The target was a SAV0927 family protein from Paenibacillus.

Target sequence: MYEHLYEVTEQANVSFIGWAAEQGRYDFALIYSNHFIGKTLVVCMQTGRSTLLSEEDLTPEQVRVSFQLEDMTSAKEAVQILSTRIPALQVRDQY

Starting nanobody, numbered sequentially: QVQLQESGGGLVQAGGSLRLSCAASGNIRGTGYMGWYRQAPGKEREFVAAINRAGYIEYADSVKGRFTISRDNAKNTVYLQMNSLKPEDTAVYYCASALGEYWGQGTQVTVSS

Folding the sequences together gives this model.
Amino acid sequence: MYEHLYEVTEQANVSFIGWAAEQGRYDFALIYSNHFIGKTLVVCMQTGRSTLLSEEDLTPEQVRVSFQLEDMTSAKEAVQILSTRIPALQVRDQY
Amino acid sequence: QVQLQESGGGLVQAGGSLRLSCAASGNIRGTGYMGWYRQAPGKEREFVAAINRAGYIEYADSVKGRFTISRDNAKNTVYLQMNSLKPEDTAVYYCASALGEYWGQGTQVTVSS
């Protein structure tokens, strides 16, 4: 017998941000949901990679790896864009 | 709503140093990316330096190697150490958050020759 663990439906805010880098364009989708426990799901449409991010995750090295971006210049640009749109992880921000 | 308070400006001779501070209060979510802009008389406001909460730093080319930005996340305060100052650095320096959504009132930096 297969037991259903859970099913939850919500209406969530999604923001789409497109920007032109020197080597091409990138499009990010940002999904804000209470199910992510203070993180934001970010999808890079060009690479098909997605990850849950909070503010402390926003370094060029981590962003490049997480989204498989072509170079560090693109990663630095992504960090600037994301740093103003991804909230801090509430539990980890409370010292 | 974020309130930003600059301090540390003043008069200094060329080649000297100053350290600016920017204390942020209010909704700290808006302080995830903070920085400094400056405006000389008759010129447009220009970017100087910025830092995010993870420690990623950007500098304008005109200040690289002379200015150092840092932050203390526990105090929600950003610092700009300005070394080897030139008369061309004379301006009102503004602390900014969220890529210019919130601004401080500015602090005057004057570098005499």
């Amino acid at each position: 017998m297969y037991e259903h663990l859970y099913e939850v439906t919500e209406q969530a805010n999604v923001s789409f941000i497109g920007w032109a880098a020197e080597q091409g364009r990138y499009d990010f989708a940002l999904i804000y949901s209470n199910h992510f426990i203070g993180k934001t799901l970010v999808v890079c449409m060009q690479t098909g990679r997605s990850t849950l991010l909070s503010e402390e995750d926003l370094t060029p090295e981590q962003v490049r790896v997480s989204f498989q971006l072509e170079d560090m210049t693109s990663a630095k640009e992504a960090v600037q864009i994301l740093s103003t749109r991804i909230p801090a992880l509430q539990v980890r921000d409370q010292y | 709503q974020v309130q930003l308070q600059e301090s540390g400006g003043g008069l200094v001779q060329a080649g000297g140093s100053l350290r600016l501070s920017c204390a942020a209060s209010g909704n700290i979510r808006g302080t995830g990316y903070m920085g400094w802009y400056r405006q000389a008389p008759g010129k447009e406001r220009e970017f100087v330096a910025a830092i995010n909460r993870a420690g990623y730093i950007e500098y304008a080319d005109s200040v690289k190697g002379r200015f150092t930005i840092s932050r203390d996340n526990a105090k929600n305060t950003v610092y700009l150490q300005m070394n080897s100052l030139k008369p061309e650095d004379t301006a009102v320096y503004y602390c900014a958050s969220a890529l210019g959504e919130y601004w401080g009132q500015g602090t005057q930096v004057t570098v005499s020759s």

All structures and binding effects described here were computed rather than measured.

## Variant 1

G32R/N52L/E58A replaced binder Asn52, which hydrogen-bonded to target Ser83 and the Leu58 backbone, and two residues in marginal contact. The binder bearing these replacements was predicted to underperform the template, initially the starting nanobody. No reliable pose emerged, possibly because leucine cannot form asparagine's side-chain hydrogen bonds.

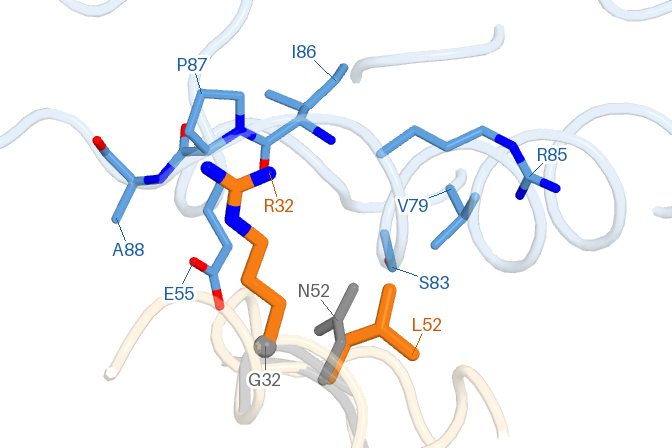
N52L and G32R are overlaid on the template pose near target Glu55 and Ser83, with old side chains gray, new ones orange and target residues blue. Dashes in these pictures mark polar contacts in a single prediction; the discussion ignores those that don't recur across predictions.

## Variant 2

In T31S/Y33F/E58K, the main contact residue replaced was binder Tyr33, which lay against target Gln80 and Ser83. For predicted binding, the combination was harmful. Its placement was uncertain, leaving the lost tyrosine hydroxyl and the charge reversal as possible causes.

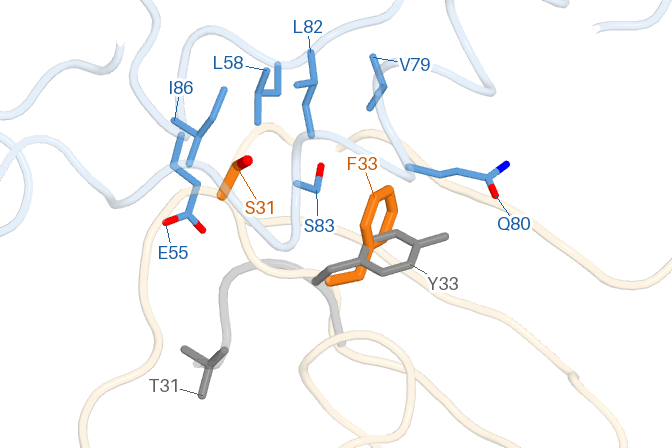
Y33F and T31S are overlaid on the template pose near target Gln80 and Ser83.

## Variant 3

G32H/A54N/A98Y enlarged three small binder residues, of which Ala54 rested on target Glu56 and Leu58. Modelled binding was judged worse than the template's. No clear binding mode was found, and the added bulk may have crowded the interface.

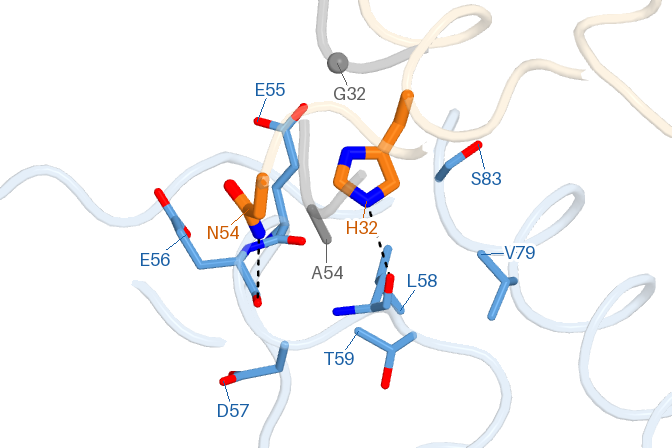
A54N and G32H are shown with target Glu55, Glu56 and Leu58.

## Variant 4

G32A added a methyl group where the binder grazed target Glu55 and Ser83. This binder underperformed the template in the prediction and had no dependable pose. Position 32 probably required glycine's small size or backbone freedom.

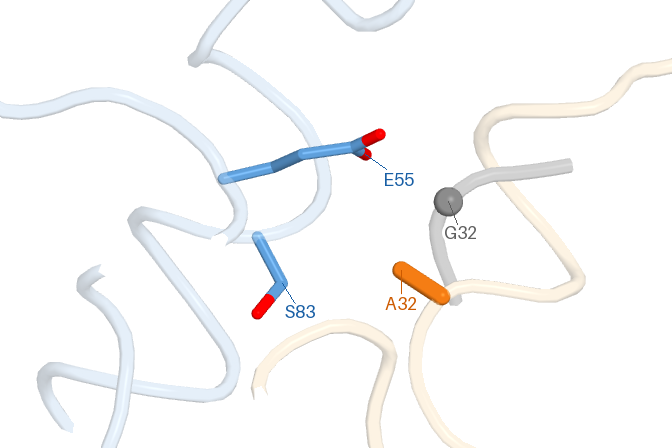
G32A is shown with target Glu55 and Ser83.

## Variant 5

G32R/Y33H/A54Y replaced the same glycine and the binder residues lying on target Gln80, Ser83, Glu56 and Leu58. The computed effect on binding was harmful. The new contacts could not be assigned, although losing Gly32 may have been enough to explain the result.

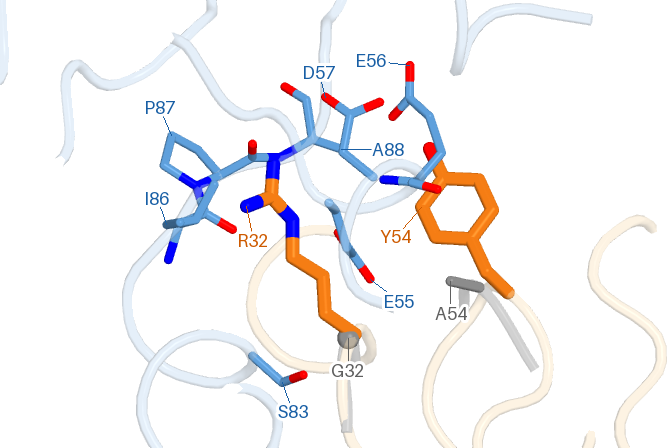
A54Y and G32R are overlaid on the template pose near target Glu55, Glu56 and Ser83.

## Variant 6

R29Q/Y33E/Y56D replaced binder Arg29, which had no stable contact, along with Tyr33 and Tyr56, the latter resting on target Pro60, Lys76 and Val79. Predicted binding was judged worse. The pose was unresolved, and the acids were probably poor substitutes for broad aromatic surfaces.

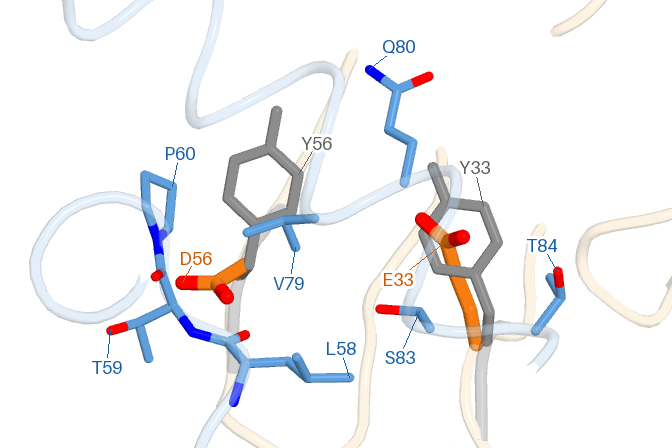
Y56D and Y33E are overlaid on the template pose near target Pro60, Val79 and Gln80.

## Variant 7

Y33F/R53P/L99I altered binder Tyr33, Arg53 (salt-bridged to target Glu55) and Leu99 (against target Thr84). The resulting binder was predicted to underperform the template. It could not be placed reliably, perhaps in part because proline offered no charge to pair with Glu55.

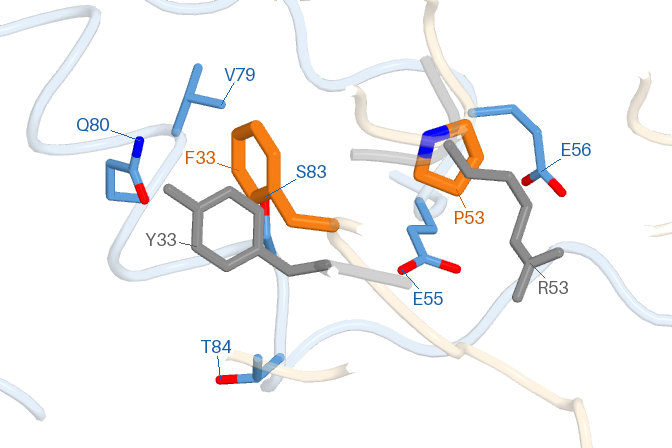
Y33F and R53P are shown with target Glu55, Gln80 and Ser83.

## Variant 8

G30L/A98G/L99E changed binder Gly30, which had no lasting contact, and Ala98 and Leu99, which respectively grazed and pressed against target Thr84. For predicted binding, the set was highly beneficial, and it became the template.

Binder Glu99 formed a salt bridge with target Arg85. Binder Arg29 now lay against target Thr84, which Leu30 and Gly98 only brushed. The new charge pair plausibly helped, but no replacement was tested alone.

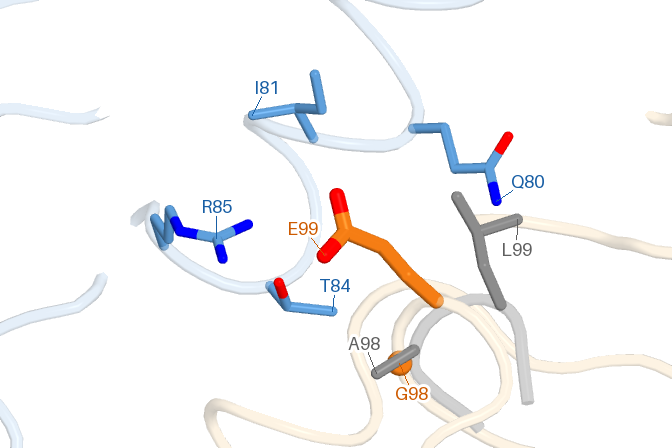
L99E and A98G are shown near target Thr84 and Arg85, with the old binder laid onto the new pose.

## Variant 9

Y33H/E58D/E99T replaced binder Tyr33, Glu58 (lightly touching target Lys76) and Glu99 (paired with target Arg85). Computed binding was judged far worse than the template's.

Binder His33 kept target Gln80 but lost Ser83, Asp58 paired with target Lys76, and Thr99 met target Gln80 and Ile81. The binder's Gly98 backbone gained a hydrogen bond to Gln80, while its Arg29 lost packing against target Thr84 and Arg85. The losses, including the Arg85 salt bridge, apparently outweighed the gains.

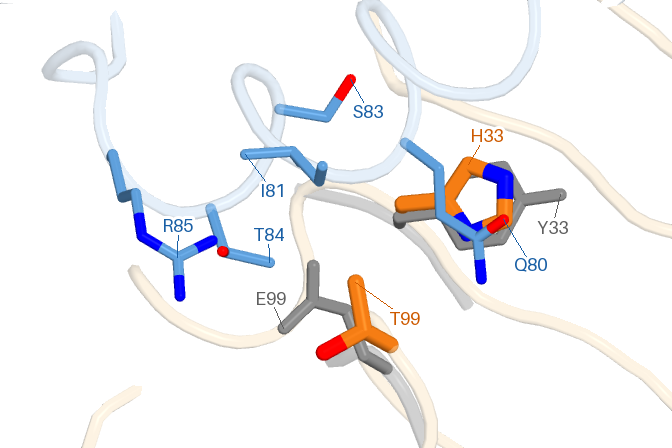
Y33H and E99T are shown with target Gln80, Ile81 and Arg85.

## Variant 10

G32D/R53Q/Y56F altered binder Gly32 beside target Ser83, the arginine paired with target Glu55, and the tyrosine on target Pro60. The predicted effect was severely harmful. No trustworthy pose remained, and losing the glycine, the charge pair or the hydroxyl could each have contributed.

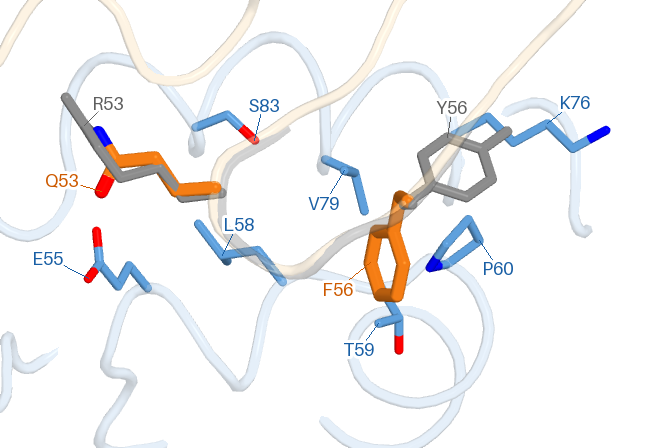
Y56F and R53Q are overlaid on the template pose near target Glu55, Pro60 and Lys76.

## Variant 11

A54P/I57R/G100P replaced binder Ala54, which lay on target Glu56 and Leu58, and two residues without persistent contacts. This binder outperformed the template in the prediction and was carried forward.

Binder Pro54 rested on target Glu55 and Glu56, Pro100 skimmed target Gln80, and Arg57 made no stable contact. Binder Glu58 gained packing and a salt bridge with target Lys76, and the Gly98 backbone hydrogen-bonded to Gln80, although Arg29 lost packing on target Thr84 and Arg85. Because proline restricts the backbone, the loops may have been held in a more suitable shape.

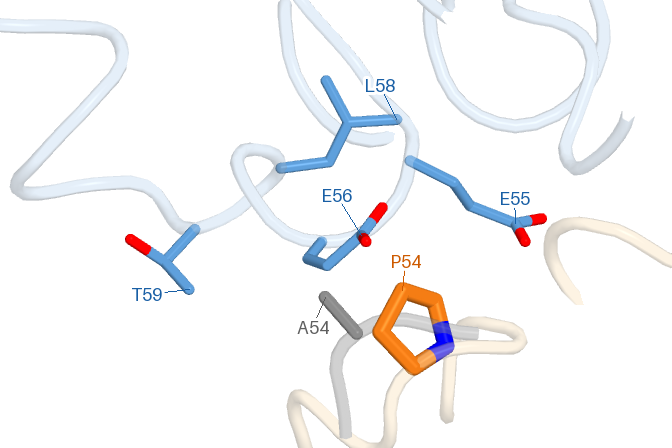
A54P is shown with target Glu55, Glu56 and Leu58.

## Variant 12

G32A/E99L/P100G replaced the binder's partner for target Arg85 and residues lightly touching target Ser83, Thr84 and Gln80. Modelled binding was judged far worse, and the pose was uncertain. Likely causes included the lost charge pair and G32A, which had been unfavorable alone.

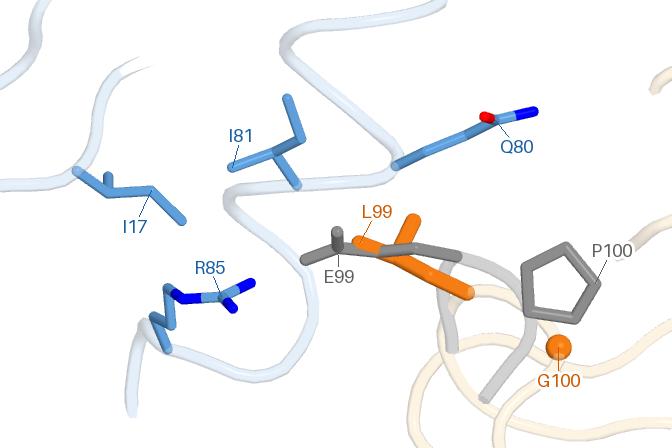
E99L and P100G are shown with target Gln80, Ile81 and Arg85.

## Variant 13

P54A restored alanine where the binder's proline lay on target Glu55 and Glu56. The revertant was predicted to underperform the template by a wide margin.

Ala54 retained only the Glu56 contact. Binder Glu58 lost its packing and salt bridge with target Lys76, and binder Gly98 its hydrogen bond to target Gln80. This single replacement suggested that Pro54 supported the fit well beyond its immediate neighbors.

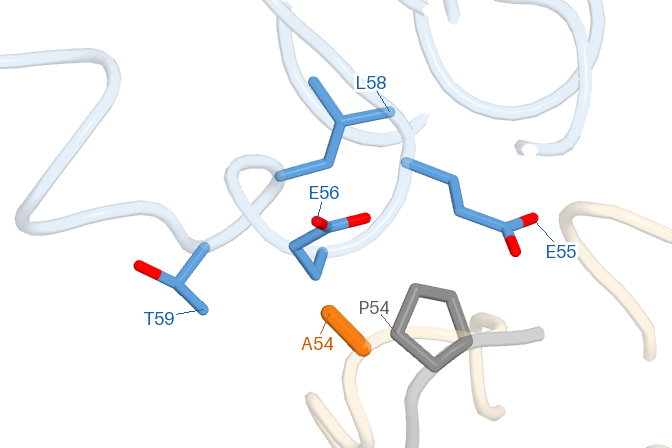
P54A is shown with target Glu55, Glu56 and Leu58.

## Variant 14

R29Q replaced a binder arginine that hydrogen-bonded to the backbone of target Thr84. For predicted binding, it was beneficial, and the variant became the template.

Gln29 hydrogen-bonded to the target backbone at Thr84, Ile86 and Ala88 and lay against Thr84 and Pro87. Binder Arg53 also reached target Ala88. The shorter glutamine, whose amide both donates and accepts hydrogen bonds, probably matched this stretch of backbone better than arginine.

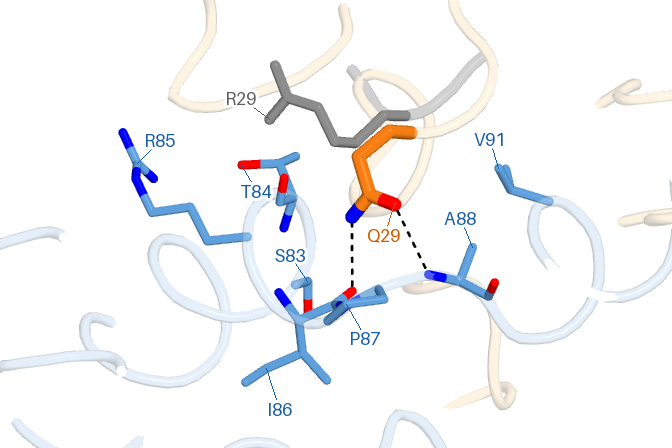
R29Q is shown with target Thr84, Ile86, Pro87 and Ala88.

## Variant 15

N52V/R53T/E99K replaced the binder residues that hydrogen-bonded to target Leu58 and Ser83 and paired with target Glu55 and Arg85. Computed binding was judged far worse. No convincing pose emerged, plausibly because these polar partners were gone and the lysine would repel Arg85.

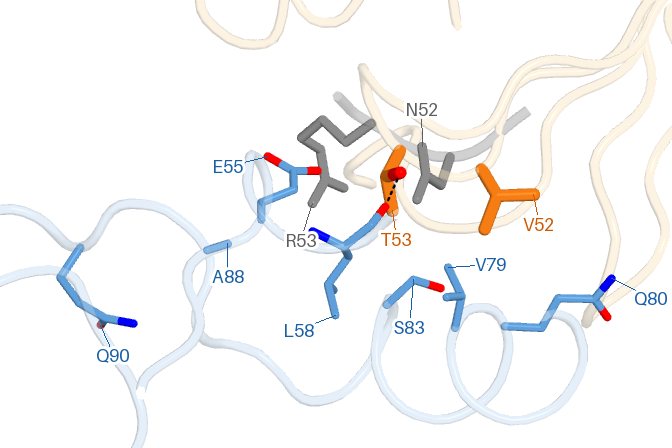
R53T and N52V are shown with target Glu55, Leu58 and Ser83.

## Variant 16

Y33N/Y56H/E99D changed the binder tyrosines on target Gln80, Ser83 and Pro60 and shortened the acid paired with target Arg85. This binder was predicted to fall far short of the template. Its contacts were indeterminate, but the smaller side chains may have failed to reach their partners.

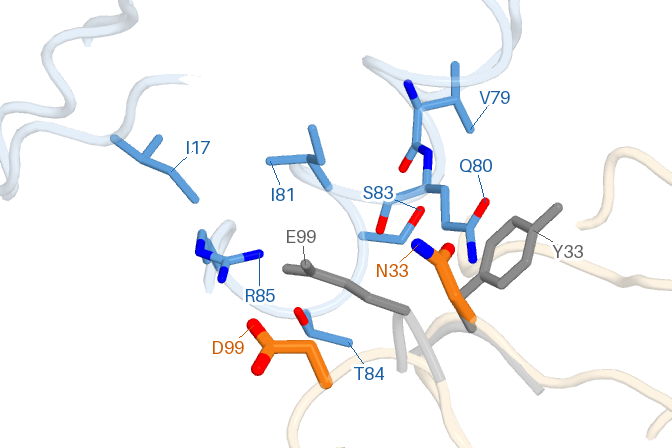
Y33N and E99D are overlaid on the template pose near target Gln80, Ser83 and Arg85.

## Variant 17

Y33Q/N52D/Y56F altered the same tyrosines and binder Asn52, the partner of target Leu58 and Ser83. For modelled binding, the combination was very harmful, and no pose was established. Aspartate lacks asparagine's side-chain hydrogen-bond donor, which may have compounded changes in aromatic packing.

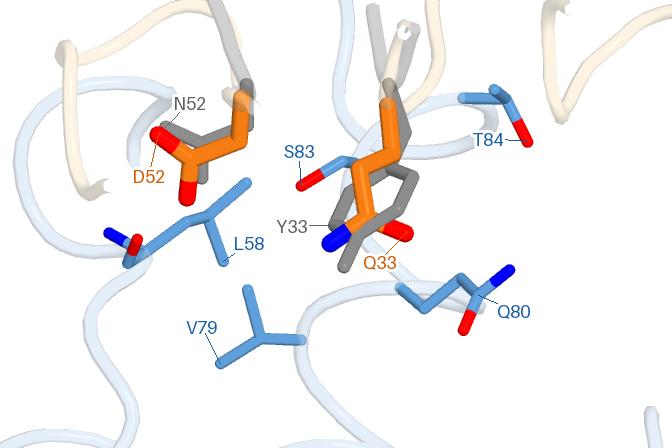
Y33Q and N52D are overlaid on the template pose near target Leu58, Gln80 and Ser83.

## Variant 18

Y56M replaced only the binder tyrosine resting on target Pro60. Predicted binding was judged far worse, with no reliable placement. Flexible methionine probably could not reproduce the fit of tyrosine's flat ring against proline. The hydroxyl may also have mattered, since phenylalanine appeared only in unfavorable combinations.

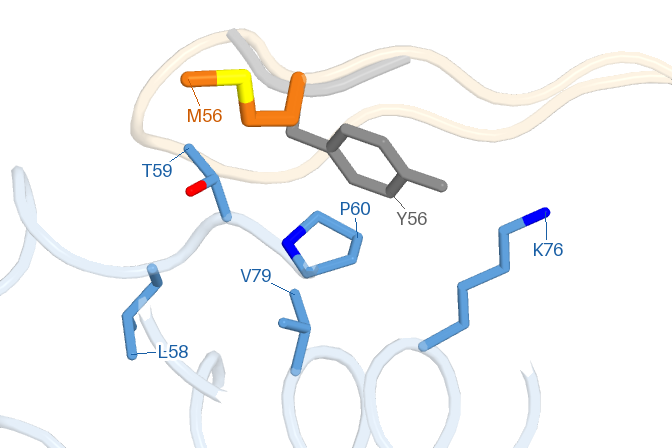
Y56M is overlaid on the template pose near target Pro60, Lys76 and Val79.

## Variant 19

Y33N replaced only the binder tyrosine lying across target Gln80 and Ser83. The binder bearing it was predicted to underperform the template greatly and had no well-defined pose. Covering this helical surface probably required the full tyrosine, consistent with every variant that altered position 33.

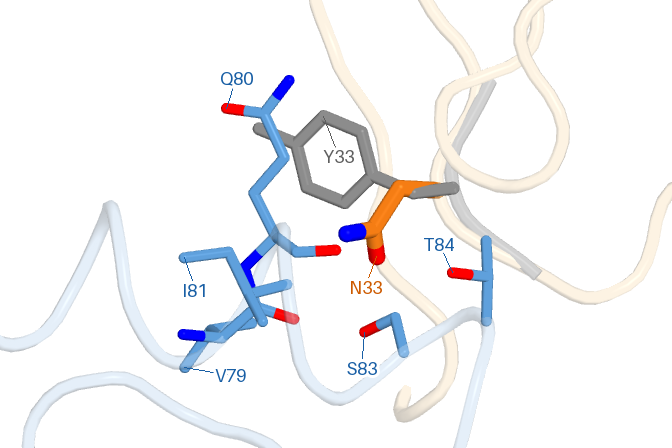
Y33N is overlaid on the template pose near target Gln80 and Ser83.

## Final design and target preferences

The best design was variant 14, which carried R29Q/G30L/A54P/I57R/A98G/L99E/G100P. It had a confidently modelled interface and was predicted to bind far better than the starting nanobody.

Final sequence: QVQLQESGGGLVQAGGSLRLSCAASGNIQLTGYMGWYRQAPGKEREFVAAINRPGYREYADSVKGRFTISRDNAKNTVYLQMNSLKPEDTAVYYCASGEPEYWGQGTQVTVSS

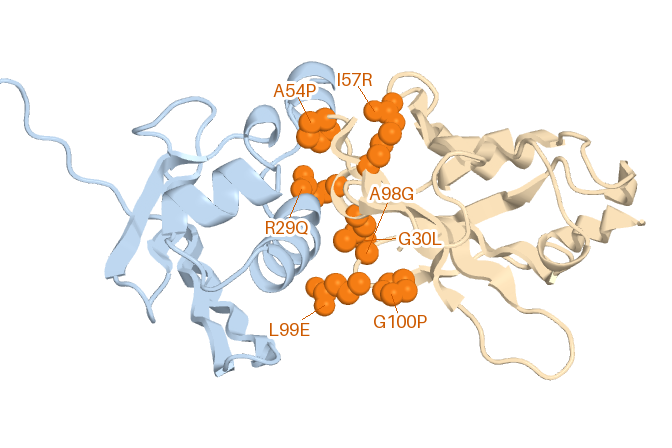
The final complex is shown with the target pale blue, the binder pale orange and side chains differing from the start as orange spheres.

The predictions favored a binder with glutamine at position 29 to hydrogen-bond to the target backbone from Thr84 to Ala88, and proline at 54 against target Glu55 and Glu56. They also favored tyrosines at 33, on target Gln80 and Ser83, and at 56, on target Pro60, together with glycine at 32. Single replacements supported each of these preferences.

Contacts and combined replacements gave less direct support for binder Asn52 as the hydrogen-bond partner of target Leu58 and Ser83, and for complementary charges: binder Arg53, Glu58 and Glu99 opposite target Glu55, Lys76 and Arg85, respectively. Binder Ile28 against target Val91 and the Gly98 backbone bond to target Gln80 completed the interface. The predictions disfavored adding a side chain at 32, replacing either tyrosine, reverting Pro54, and combinations that removed Asn52, Arg53 or Glu99.